A tyrosine with an arginine beside it marked one side of the binding site on the target, a bacterial GCN5-related N-acetyltransferase. A 93-residue helical minibinder was modelled against this site and then mutated. All structures and binding effects described here were inferred by computation, and none was observed experimentally.

Target sequence: MLIRLETDNDEAAIRAVEYAAFRNHPQHAPGAEPTEHLIVDALRASGRLSLSLVAEDGGAVVGHVALSPALLGNAPEDAPEVAMKDGNQGWYLLGPVGVTPERQGRGIGSALIREALEVMRDRGARGVVLVGEPGYYARFGFSARPGLTMDGVPGRYVLGLSLDDGEVRGRITADPAFFVTAEA

Starting binder sequence: MEEEEKEAFRKAYDRVMEEFEEIIREEIEEAYEEGMDREELKKLAKKIKKILKVALRMLFSDPNEEGDEERYEALEEIKESFVELFKKLVKKR

The tyrosine was target Y157, which met both helix 2 and helix 3 of the binder. Helix 2 also lay against target F178 and F179, the loop after it reached target F22, E36, Y136 and Y137, and helix 1 touched target P26. Each mutant was made from the best design so far and compared with it.

The first mutant, A55L in binder helix 2, was predicted to be strongly deleterious. The alanine had only grazed target V131 and V153, and with leucine the complex could not be modelled reliably. The light contact may have reflected a tight space with no room for a larger side chain.

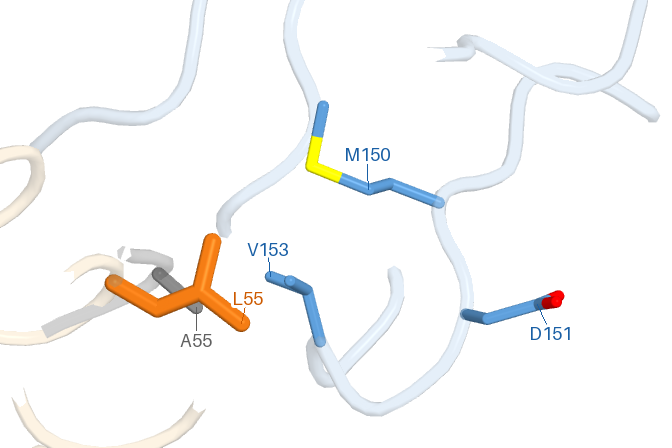
A55L near target M150, D151 and V153, with the old side chain in gray, the new one in orange and target residues in blue. Throughout, dashed lines are the polar contacts of just the one model drawn; some don't hold up in repeat predictions, and the text doesn't count them.

With V54I, one position earlier, predicted affinity was lower. Isoleucine rested on target F178 and F179 just as valine had, so the contacts did not explain the loss. The extra methylene may have fitted less well against the rings.

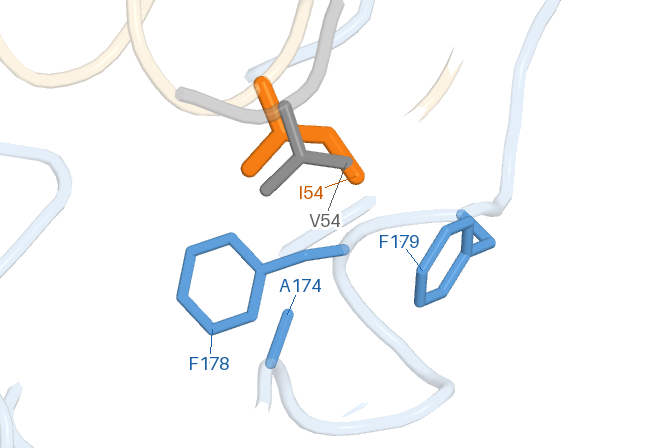
V54I beside target A174, F178 and F179.

L59N, at the end of helix 2, was predicted to impair binding severely. The leucine had lain against target G132, E133 and Y157, whereas the mutant had no dependable placement. A small polar amide was probably a poor substitute for a hydrophobic side chain covering a glycine and an aromatic ring.

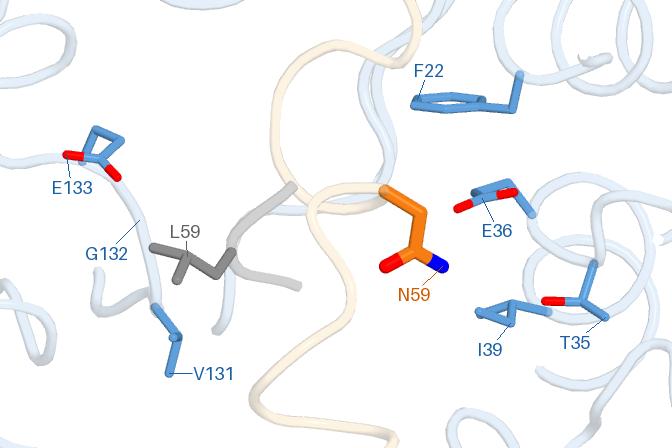
L59N overlaid on the earlier design's pose, with target F22, E36, V131, G132 and E133 among the residues drawn.

The modelled interface deteriorated sharply with R10E/K53Y/V54L. Binder R10, in helix 1, had touched target P26, V54 had sat on the phenylalanine pair, and K53 had lacked a consistent partner. No trustworthy complex emerged, and the effects of the charge reversal and the two helix 2 mutations could not be separated.

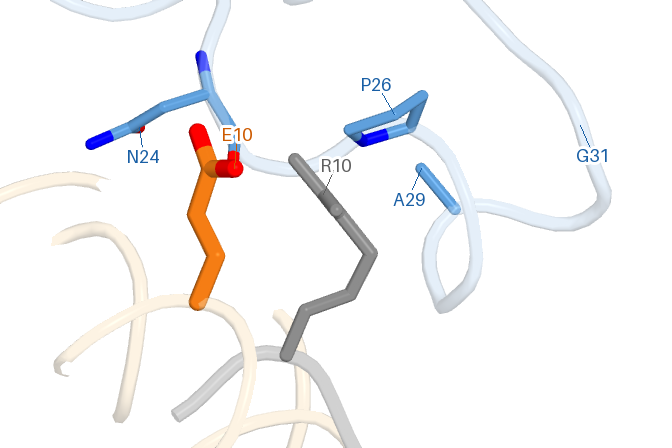
R10E near target N24, P26, A29 and G31.

R10N/S61G/F82S was predicted to be highly deleterious. It altered binder R10 at target P26, loop residue S61, which had touched target F22 and hydrogen-bonded to E36, and helix 3 residue F82, which had covered target G152 and V153. The binding mode became uncertain, perhaps because side chains were shortened in widely separated parts of the interface at once.

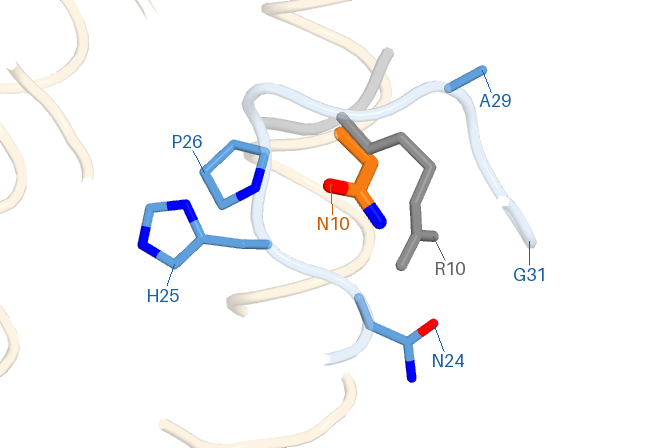
R10N near target N24, H25, P26, A29 and G31.

L59F was predicted to improve binding. The phenylalanine kept the leucine's contacts with target G132, E133 and Y157 and reached V131 as well. Elsewhere, binder D62 lost contact with target Y136, and binder E77 with target P154. Together with L59N, this suggested that the position suited a large hydrophobic side chain, with a flat ring covering more of the surface. The mutant became the best design so far, and F59 was carried forward.

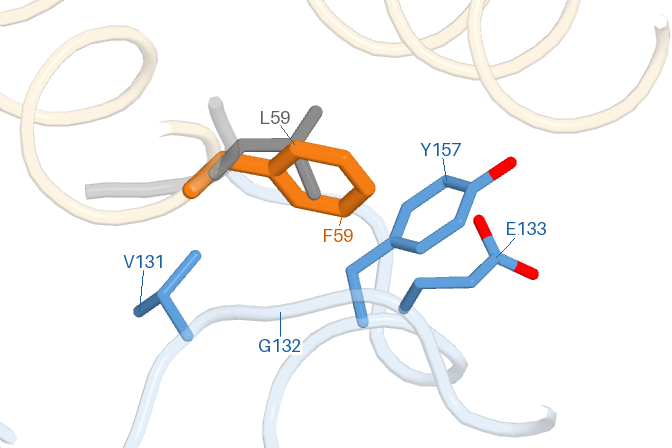
L59F against target V131, G132, E133 and Y157.

Predicted affinity was much lower for I78V, in helix 3. Isoleucine had pressed against target P154 and Y157, but valine only brushed them and G152. Binder R10, R57 and P63 also lost contacts, with target P30, the V180 backbone and Y136 respectively. The isoleucine's extra reach seemed to help seat the whole binder.

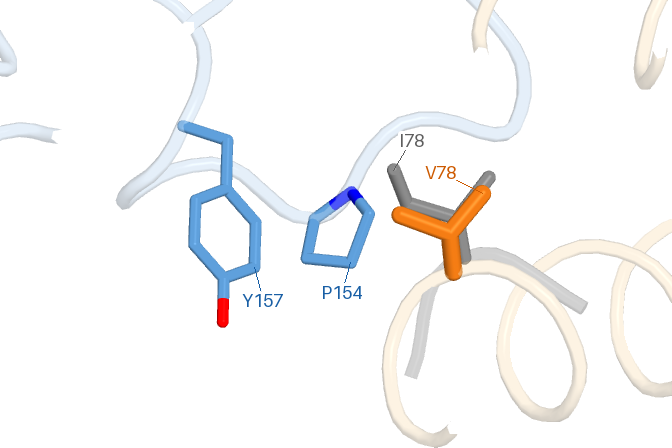
I78V beside target P154 and Y157.

F60N, at the tip of helix 2, was predicted to be deleterious. The phenylalanine had lain on target H25, with a backbone hydrogen bond to it. In the mutant the binder shifted, and N60 hydrogen-bonded to the backbone of target L94, V131 and E133, partly through its own main chain, and touched Y137. Binder Y13 gained target H28 and A29. However, binder M58 left target V131, and binder S61 gave up target F22 and E36 for a hydrogen bond to E133. The new polar contacts apparently did not repay the loss of the original fit.

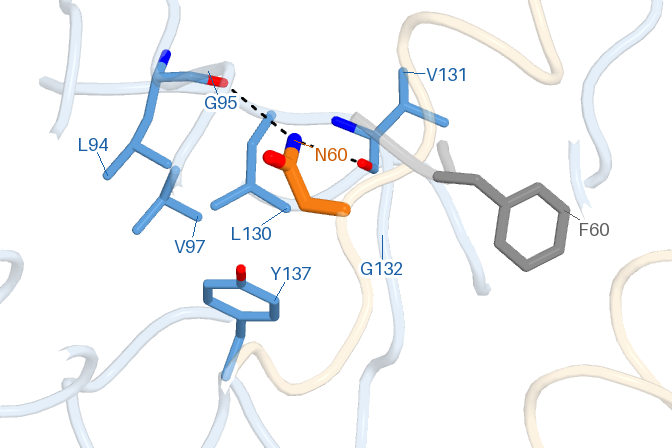
F60N with the old binder overlaid on the new pose, near target L94, V97, V131, G132 and Y137.

V54Y/D62V/F82R was predicted to impair binding greatly. It put a bulky ring where binder V54 had met target F178 and F179, removed the carboxylate with which binder D62 had hydrogen-bonded to target Y137, and placed a charge where binder F82 had covered target G152 and V153. No credible pose was found, and any of these changes could have been responsible.

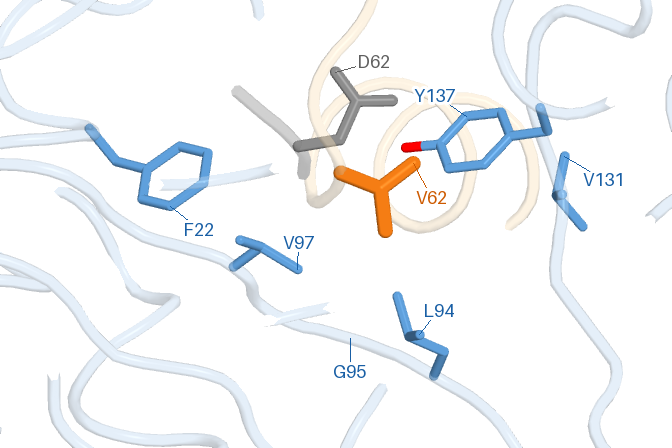
D62V near target F22, L94, V97, V131 and Y137.

With I51V/E73H/A74G the modelled interface deteriorated. Binder V51 still reached target F179, as isoleucine had. In helix 3, H73 lacked the glutamate's salt bridge to target R156, and G74 hardly met target Y157, on which the alanine had rested. The binder loop also lost target F22, E36 and Y136. A weaker hold on R156 and Y157 was a plausible cause, as was glycine's tendency to destabilize helices, but neither was tested alone.

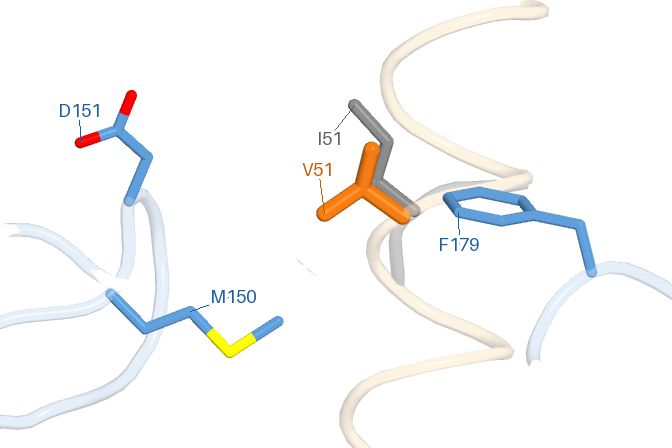
I51V near target M150, D151 and F179.

Predicted affinity fell steeply with R57F/E77Q/L85I. Binder R57, in helix 2, had hydrogen-bonded to target T35 and the backbone of F178 and V180, whereas phenylalanine merely lay against target E36 and I39. In helix 3, Q77 lost the glutamate's salt bridge to target R156 and hydrogen bond to Y157, and I85 had only a faint contact with target D151, which the leucine had touched firmly. The binder loop lost target F22, E36 and G109. Removing polar anchors from both helices probably mattered, though their shares were unknown.

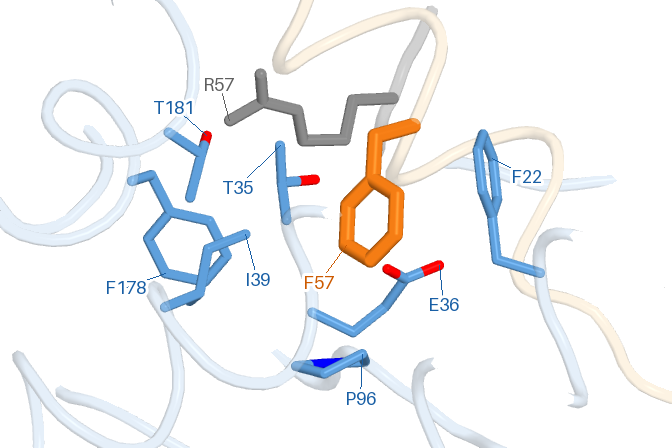
R57F among target T35, E36, I39 and F178.

F9L/F60L/E77D was predicted to be beneficial. Binder L9, in helix 1, stayed on target P26, and L60 lay on target Q27 where phenylalanine had met H25. The shorter D77 retained its charge, the salt bridge to target R156 and the hydrogen bond to Y157. Binder R10 gained hydrogen bonds to the backbone of target H25 and H28, while binder I78 lost target Y157. The smaller leucines may have let helix 1 settle against that target loop, but no single mutation could be credited. All three were carried forward with F59 in the new best design so far.

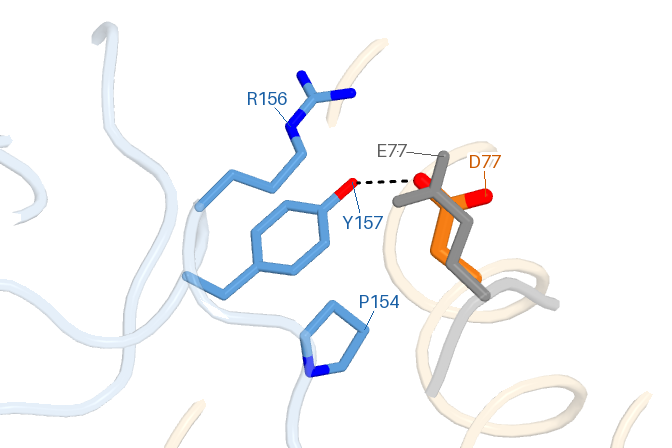
E77D beside target P154, R156 and Y157.

Y13M/S61G/N64D was predicted to be neutral. In helix 1, M13 only skimmed target P26 and Q27, which the tyrosine had covered. G61 lost the serine's packing on target F22 and its hydrogen bonds to Q27, E36 and V97. In contrast, loop residue D64 kept the asparagine's contact with target Y136 and added hydrogen bonds to G109, S110 and Y136, in keeping with a carboxylate's ability to accept them from backbone amides and hydroxyls. Other contacts came and went along helices 1 and 2. Gains and losses appeared to cancel, and the mutations were not kept.

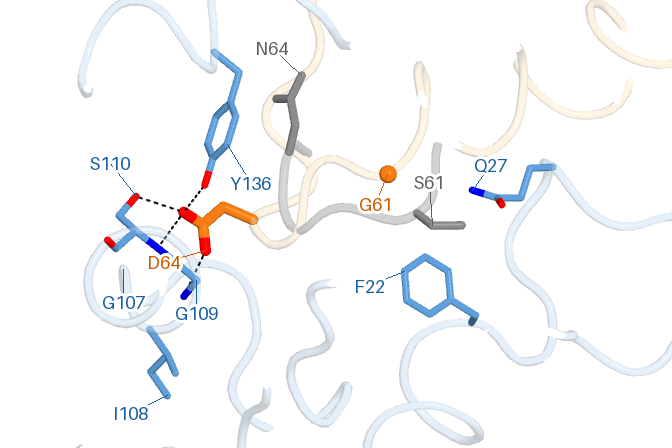
N64D and S61G with target F22, Q27, G109, S110 and Y136.

N64D alone was predicted to impair binding. Here the aspartate formed none of those hydrogen bonds and scarcely reached target Y136. Binder R10 lost its bonds to the backbone of target H25 and H28, and binder F59 lost target V131, although binder I51, M58 and D62 gained contacts. The aspartate's earlier interactions therefore seemed to depend on the accompanying mutations, possibly on the flexibility of G61.

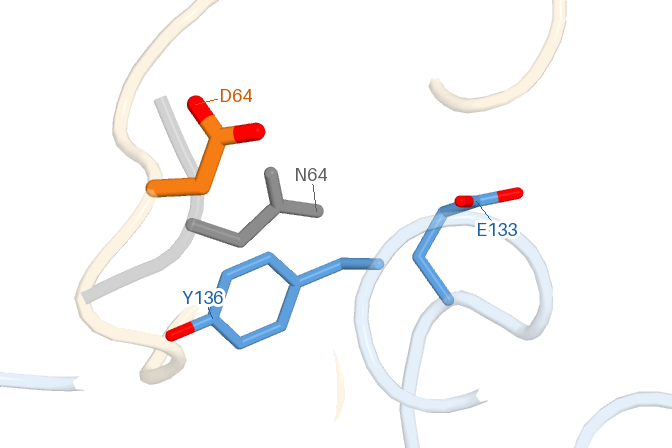
N64D near target E133 and Y136.

For K6D/Y13M/E65M, predicted affinity was far lower. Binder K6, in helix 1, had been only marginally in touch with target H25, Y13 had covered target P26 and Q27, and loop residue E65 had rested on target Q104. The mutant could not be placed with confidence. Y13M had also occurred in a neutral combination, so it could not simply be assigned the blame.

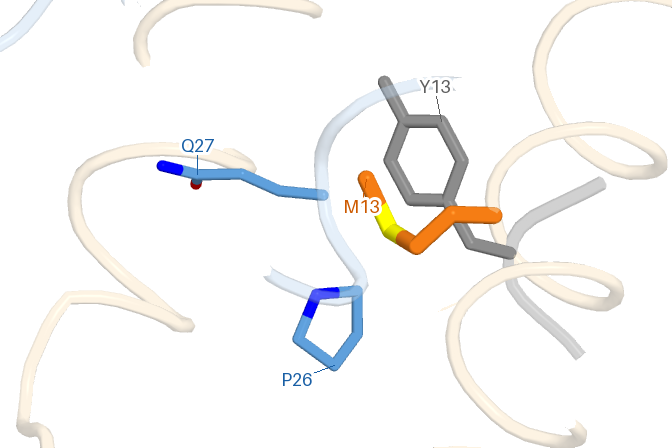
Y13M beside target P26 and Q27.

The best design overall was F9L/L59F/F60L/E77D. It had a confidently modelled interface and was predicted to bind much better than the starting design.

Final binder sequence: MEEEEKEALRKAYDRVMEEFEEIIREEIEEAYEEGMDREELKKLAKKIKKILKVALRMFLSDPNEEGDEERYEALEDIKESFVELFKKLVKKR

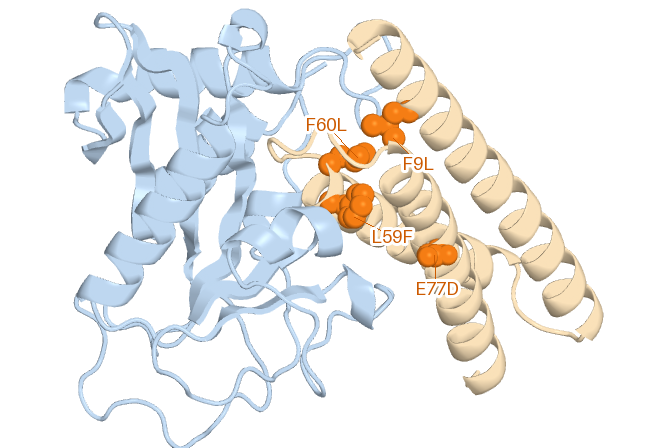
The whole final complex, with the target in pale blue, the binder in pale orange and side chains that differ from the start as orange spheres.

For this target, the predictions favored a closely fitted hydrophobic center on the binder: phenylalanine at 59 over target V131, G132 and E133, valine at 54 on target F178 and F179, a small residue at 55, and isoleucine at 78 on target P154. Each was supported by a single mutation. The evidence for the surrounding positions came from contacts and combined mutations and was less direct. It favored acidic binder residues at 73 and 77 facing target R156, alanine at 74 on target Y157, and phenylalanine at 82 on target G152 and V153. It also favored binder R10 and R57 as donors to the target backbone, leucines at 9 and 60 against target P26 and Q27, and binder S61 and D62 as hydrogen-bonding partners for target E36 and Y137. The changes to avoid, according to the models, were more bulk at 54 or 55, a shorter side chain at 78, asparagine at 59 or 60, and aspartate at 64 on its own.